Designing a minibinder against a YbjN domain-containing protein

The surface this binder covers, on a bacterial YbjN domain-containing protein, is made mostly of short strands and their adjoining loops. Isoleucines and valines lie there among charged and polar side chains. Our binder is a miniprotein of 76 residues.

Target sequence: MKIGHLVQIAADLEEAGLIWQPEIGDEVSEKSQPVRVSILVDPQGMTPSELRTTFLWLPTVEQLINQLEARQAILFHAGLELSEKEYCYRTVIRASVGEFEASAQTLRCALALSMRDFLLAKNYAVN

Starting binder sequence: SIRPATLKALRDDHAVLVDEDGEEHVFPFGDPSYRVSVEREGGDRVARILYLDEDGDRVTREEAFRFPASDLAAAQ

Every structure and every gain or loss in binding here is computed, and none has been checked by experiment. Each round makes a replacement in the running best, which at first is the starting design.

1. Binder Arg35, in strand 4, lies against target Gln44 and hydrogen-bonds to it. If we swap in R35H, does the binder hold on any differently? Yes, it is predicted to lose hold. The variant cannot be placed reliably on the target, so we can only suspect that arginine's reach or charge matters.

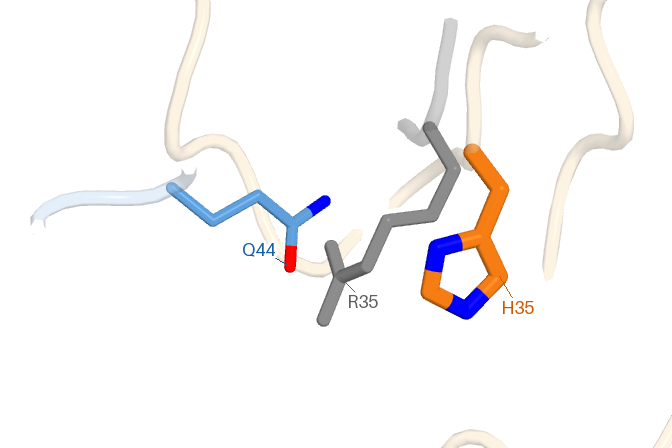
R35H beside target Gln44, with the old side chain in gray, the new one in orange and the target in blue. These views use one predicted model apiece and draw its polar contacts as dashes; the text follows the consensus of the predictions, so the two can differ.

2. Binder Phe29 reaches from a loop to target Val41 and Asp42. Can we order F29L without worrying about binding? No, predicted binding drops. No trustworthy arrangement of the complex emerges, though leucine may be a poor stand-in for the broad, flat ring.

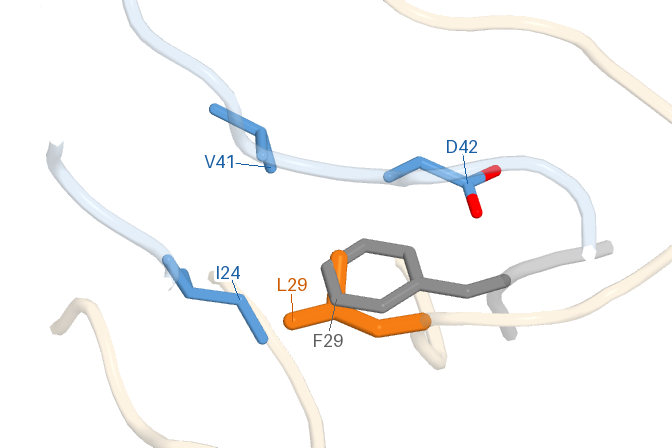
F29L with target Ile24, Val41 and Asp42.

3. Leu72, in the binder's helix, just grazes target Ile39. What effect should L72F have on binding? None, by the prediction. Phenylalanine settles against target Ile39 and Val41, while binder Glu39 leaves target Ser38. There seems to be room for a larger hydrophobic group but little reward, so leucine stays.

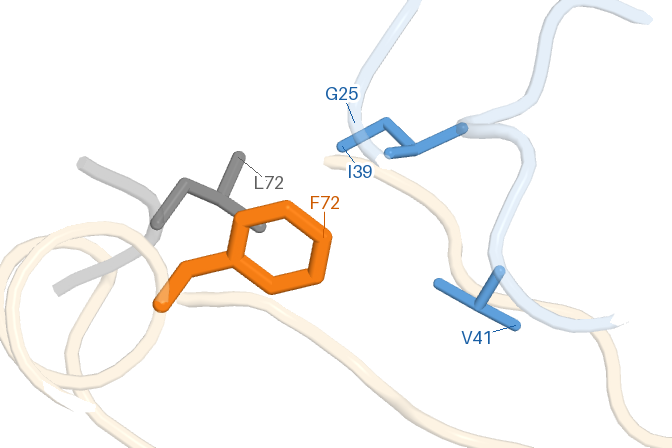
L72F with target Gly25, Ile39 and Val41.

4. Binder Tyr34, in strand 4, makes only glancing contact with target Gln44. Is Y34N enhancing, neutral or detrimental? Detrimental to computed affinity. The variant has no dependable placement, and so faint an original contact cannot explain the loss. Perhaps the ring supports the binder's own fold.

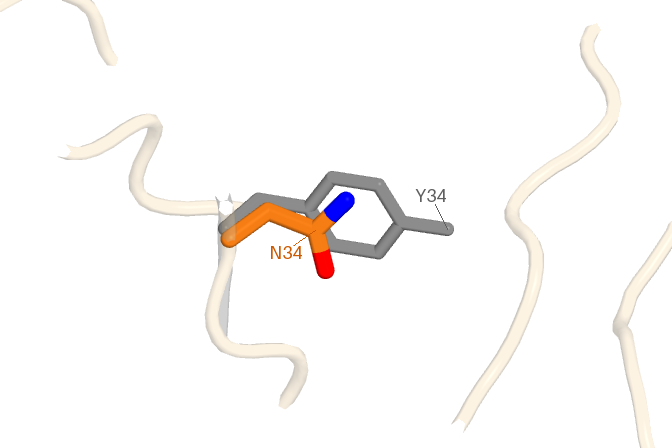
Y34N, with no target residue near enough to draw.

5. Binder Arg45, in strand 5, brushes target Ile39. Suppose we swap in R45Y: is that an upgrade? Yes, a large predicted upgrade, and it becomes the running best. Tyrosine hydrogen-bonds to target Glu27 and rests against Glu27, Ser38 and Ile39. Binder Arg40 gains packing and a backbone hydrogen bond with target Val37. Meanwhile, binder Leu10 moves from target Ile24 and Val41 to Gly25, and binder Phe29 leaves target Asp42. The ring probably covers this patch better than a flexible arginine, helping the strands of the two proteins to pair.

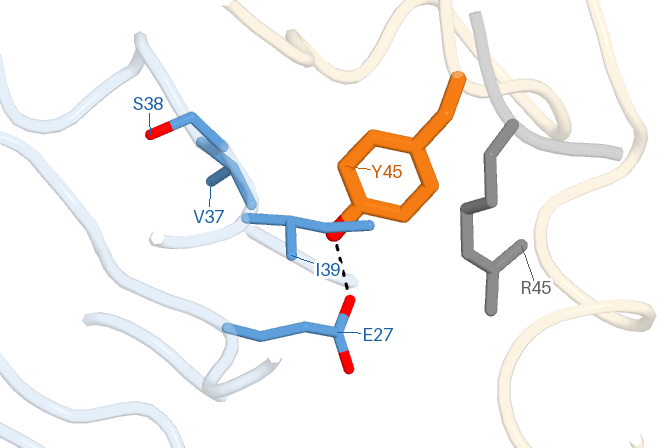
R45Y with target Glu27, Val37, Ser38 and Ile39.

6. Binder Phe29 now rests on target Ile24 and Val41. How does F29Y alter the interaction? The modelled interaction is diminished. Tyrosine keeps both partners and adds target Asp42, which also hydrogen-bonds to the backbone of binder Gly30. However, binder Tyr45 and Leu72 lose their packing against target Glu27. Accommodating the hydroxyl may cost a better fit elsewhere.

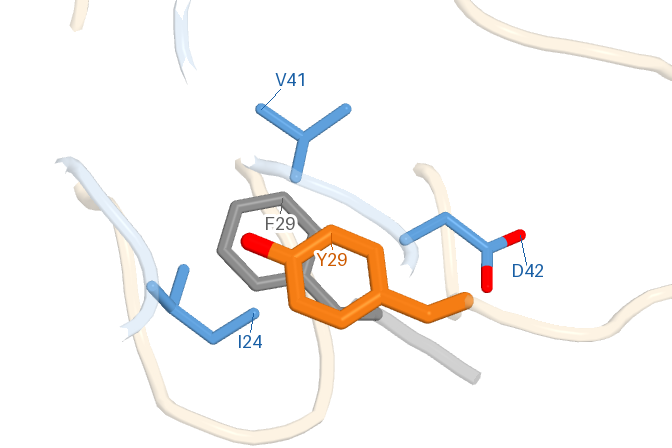
F29Y with target Ile24, Val41 and Asp42.

7. Binder Glu39, in strand 4, forms a salt bridge with target Arg36 but sits near the like charge of target Glu30. Does E39P change the binder's hold? Yes, the predicted hold weakens. Proline only skims target Val37 and Ser38, and the salt bridge is gone, although binder Phe67 closes on target Ile39. Either the lost charge or proline's poor fit to a strand could be responsible.

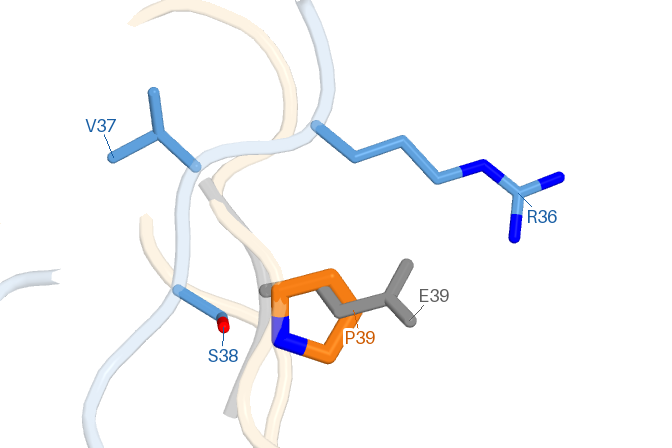
E39P with target Arg36, Val37 and Ser38.

8. Binder Tyr45 hydrogen-bonds to target Glu27 and lies across Glu27, Ser38 and Ile39. Can we order Y45F without losing binding? Yes, binding is expected to hold steady. Of those contacts, phenylalanine keeps only Ile39, suggesting that the ring matters more than the hydroxyl. With nothing gained, tyrosine stays.

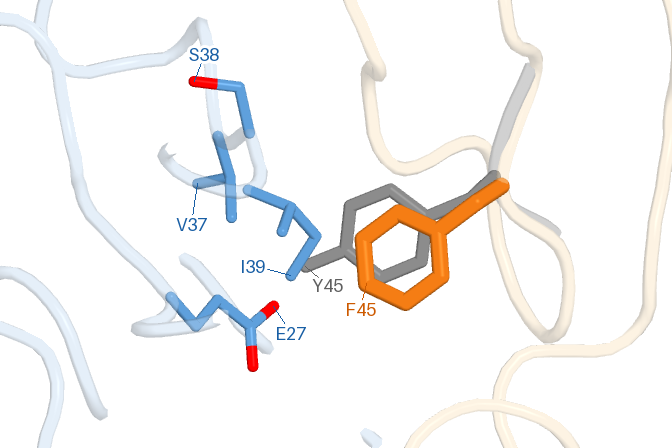
Y45F with target Glu27, Val37, Ser38 and Ile39.

9. Take the same Tyr45, spanning target Glu27, Ser38 and Ile39. What verdict describes binding after Y45H? Decline, says the prediction. Histidine keeps only Ile39, just as phenylalanine does, so its partners alone do not explain the difference. Its smaller, more polar ring is probably a poorer cover for isoleucine.

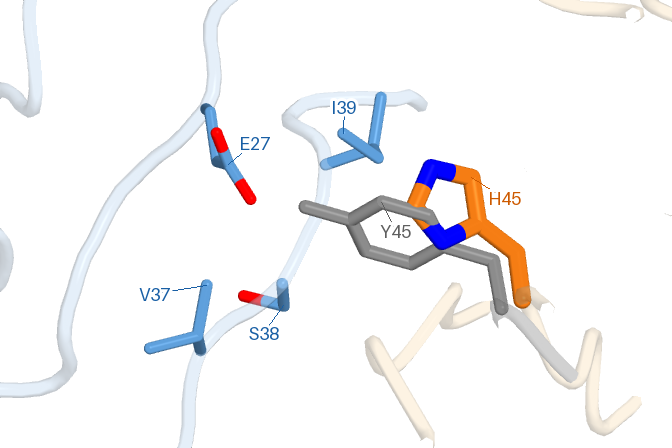
Y45H with target Glu27, Val37, Ser38 and Ile39.

10. In the running best, binder Arg35 scarcely reaches target Gln44. Would you class R35N as enhancing, neutral or detrimental? Strongly detrimental to predicted affinity. The binder docks differently, with Asn35 against target Glu81 and hydrogen-bonded to the backbone of target Leu82. These contacts belong to another arrangement, so we cannot treat them as additions to the old interface.

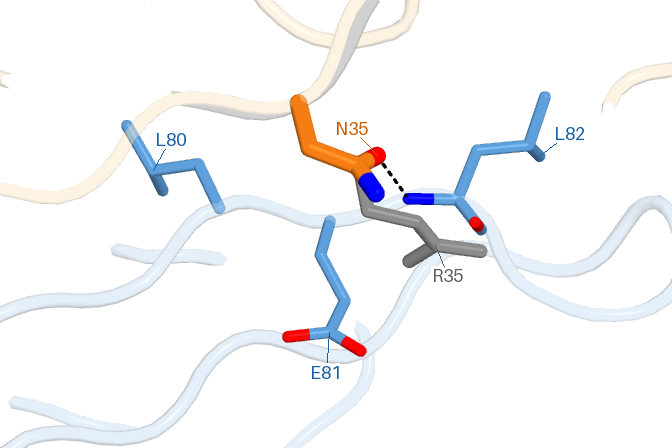
R35N with the designs superimposed, showing target Leu80, Glu81 and Leu82.

11. Suppose R35T replaces that arginine, and its light touch on target Gln44, with a residue that generally suits strands. Is that an upgrade? No, a large computed downgrade. The binder again sits differently, with Thr35 against target Leu82. Suiting a strand is apparently not enough here.

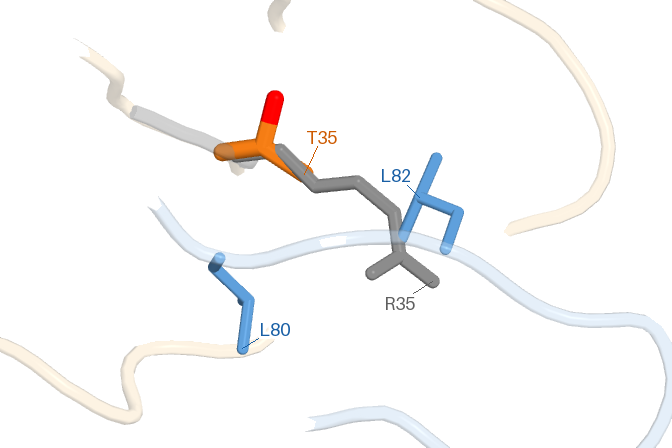
R35T with the designs superimposed, showing target Leu80 and Leu82.

12. Binder Arg40, in strand 4, forms a salt bridge with target Glu27 and meets target Val37 through packing and a backbone hydrogen bond. What does R40V do to the interaction? It leaves the predicted strength about unaltered. Valine loses the salt bridge, retains both links to Val37 and adds target Ser38. The backbone pairing may matter more than the charge, or new contacts may compensate. Arginine stays.

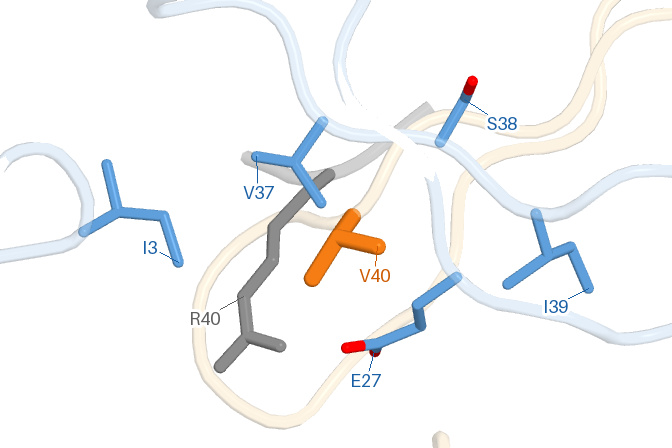
R40V with target Ile3, Glu27, Val37, Ser38 and Ile39.

13. R35Q puts a fairly long, neutral side chain where binder Arg35 grazes target Gln44. Does the binder hold on any differently? Yes, its predicted hold is far weaker, and no reliable placement emerges. Histidine, asparagine, threonine and glutamine all lack arginine's length and steady positive charge. Either could matter, though the faint contact with Gln44 does not explain such losses.

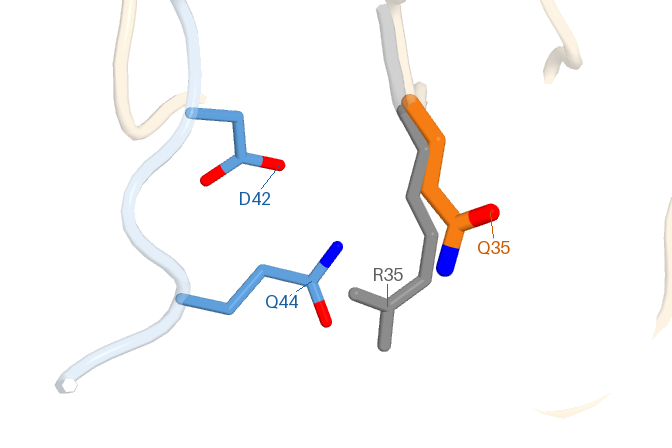
R35Q with the designs superimposed, showing target Asp42 and Gln44.

14. Binder Phe29 covers target Ile24 and Val41. Can we safely order F29M? No, binding is expected to drop sharply, and where the variant sits is uncertain. With leucine and tyrosine also falling short, this site seems to prefer a side chain that is both aromatic and wholly nonpolar.

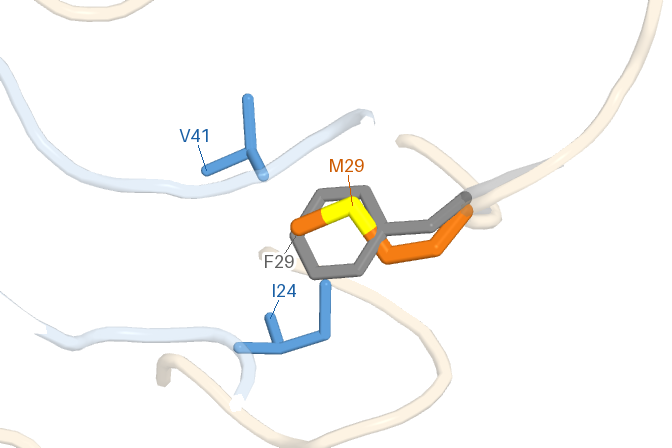
F29M with the designs superimposed, showing target Ile24 and Val41.

15. Binder Leu72 now lies against target Glu27 and Ile39. What is your word for the effect of L72R? Decline, and the prediction makes it a steep one. Arginine keeps both partners and hydrogen-bonds to the backbone of target Gly25, but it also approaches target Arg108. Repulsion, or the cost of putting a charge in a hydrophobic spot, likely outweighs the new bond.

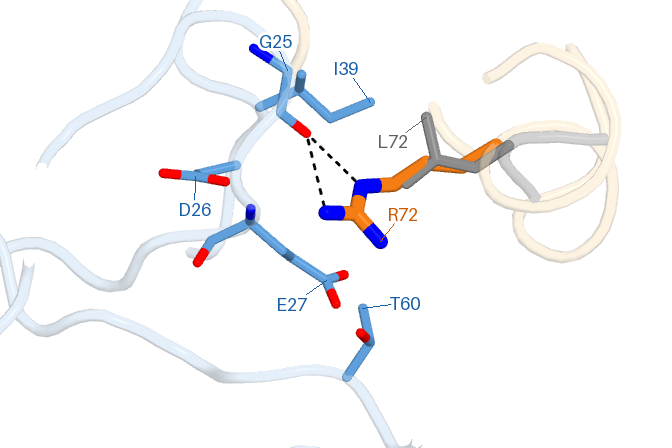
L72R with target Gly25, Asp26, Glu27, Ile39 and Thr60.

16. Binder Phe67, in strand 6, only just meets target Ile39. Is F67L enhancing, neutral or detrimental? Detrimental to modelled affinity. Leucine makes no consistent contact with the target, and among other shifts, binder Phe29 leaves target Ile24 and binder Leu72 leaves target Glu27. The larger ring may brace the surrounding interface.

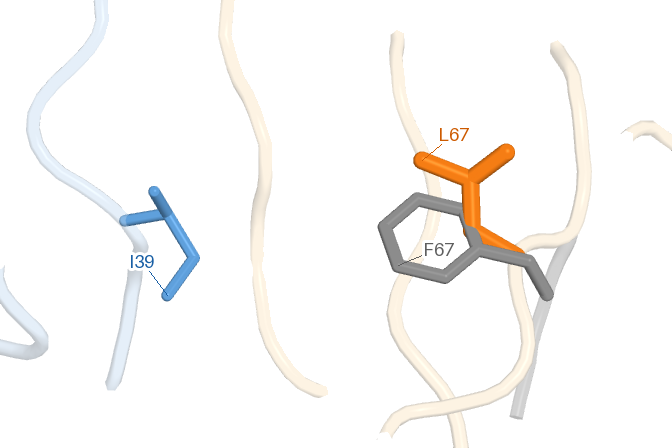
F67L with target Ile39.

17. Binder Leu10, in strand 1, sits against target Gly25. Would L10R be an upgrade? No, a severe predicted downgrade. Arginine keeps that contact and adds a hydrogen bond to the glycine's backbone, so the contacts do not account for the loss. One possibility is the cost of drawing a charged group partly out of water.

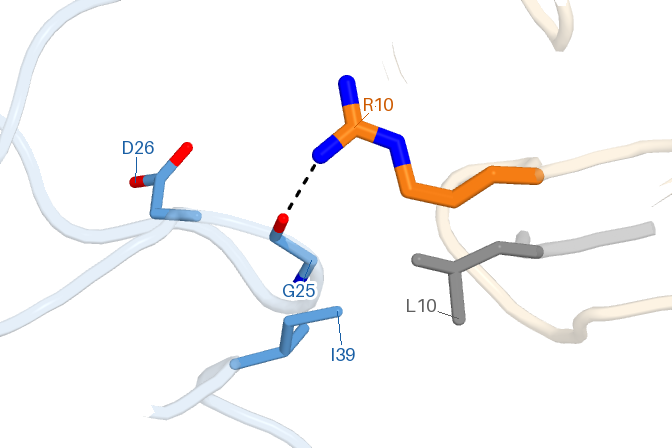
L10R with target Gly25, Asp26 and Ile39.

18. Binder Val38, in strand 4, pairs its backbone with target Ile39 and presses against Ile39 and Val41. How does V38A alter the interaction? The predicted interaction is enhanced, and this becomes the running best. Alanine gives up Val41 but keeps the hydrogen bond and packing with Ile39, which binder Phe67 now meets more fully. A smaller side chain may let its neighbours settle closer to the target.

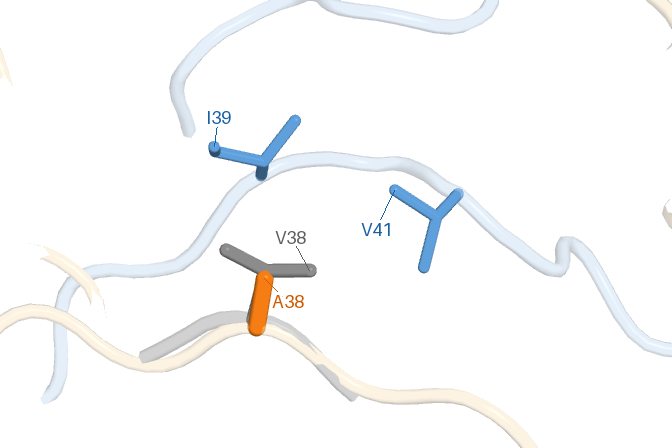
V38A with target Ile39 and Val41.

The best design overall carries R45Y and V38A. It is predicted to bind far better than the starting design, and its interface is modelled with confidence.

Final binder sequence: SIRPATLKALRDDHAVLVDEDGEEHVFPFGDPSYRVSAEREGGDYVARILYLDEDGDRVTREEAFRFPASDLAAAQ

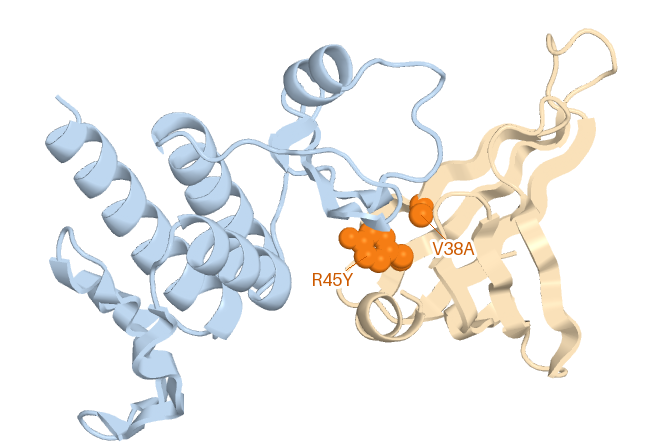
The whole final complex, with the target in pale blue, the binder in pale orange and the side chains that differ from the start as orange spheres.

So what does this target want from a binder? The predictions favor a strand that pairs with its own, joining the backbone at binder positions 38 and 40 to target Ile39 and Val37. Small alanine does better than valine at 38, while either arginine or valine serves at 40. Between them, binder Glu39 forms a salt bridge with target Arg36 and is preferred to proline.

Around target Ile39, they favor hydrophobic cover from the binder: tyrosine or phenylalanine at 45, phenylalanine at 67 and leucine at 72, where phenylalanine is also tolerated in the starting design. Toward the target's loops, they favor binder Phe29 against Ile24 and Val41, binder Leu10 against Gly25, and binder Arg35 beside Gln44. Binder Val36 also touches target Val41, but no round tests it.

The changes to avoid in the binder, on these predictions, are arginine at 10 or 72, histidine or a return to arginine at 45, shorter polar residues at 35, a hydroxyl on the ring at 29, and loss of the rings at 29, 34 or 67, even where they hardly reach the target.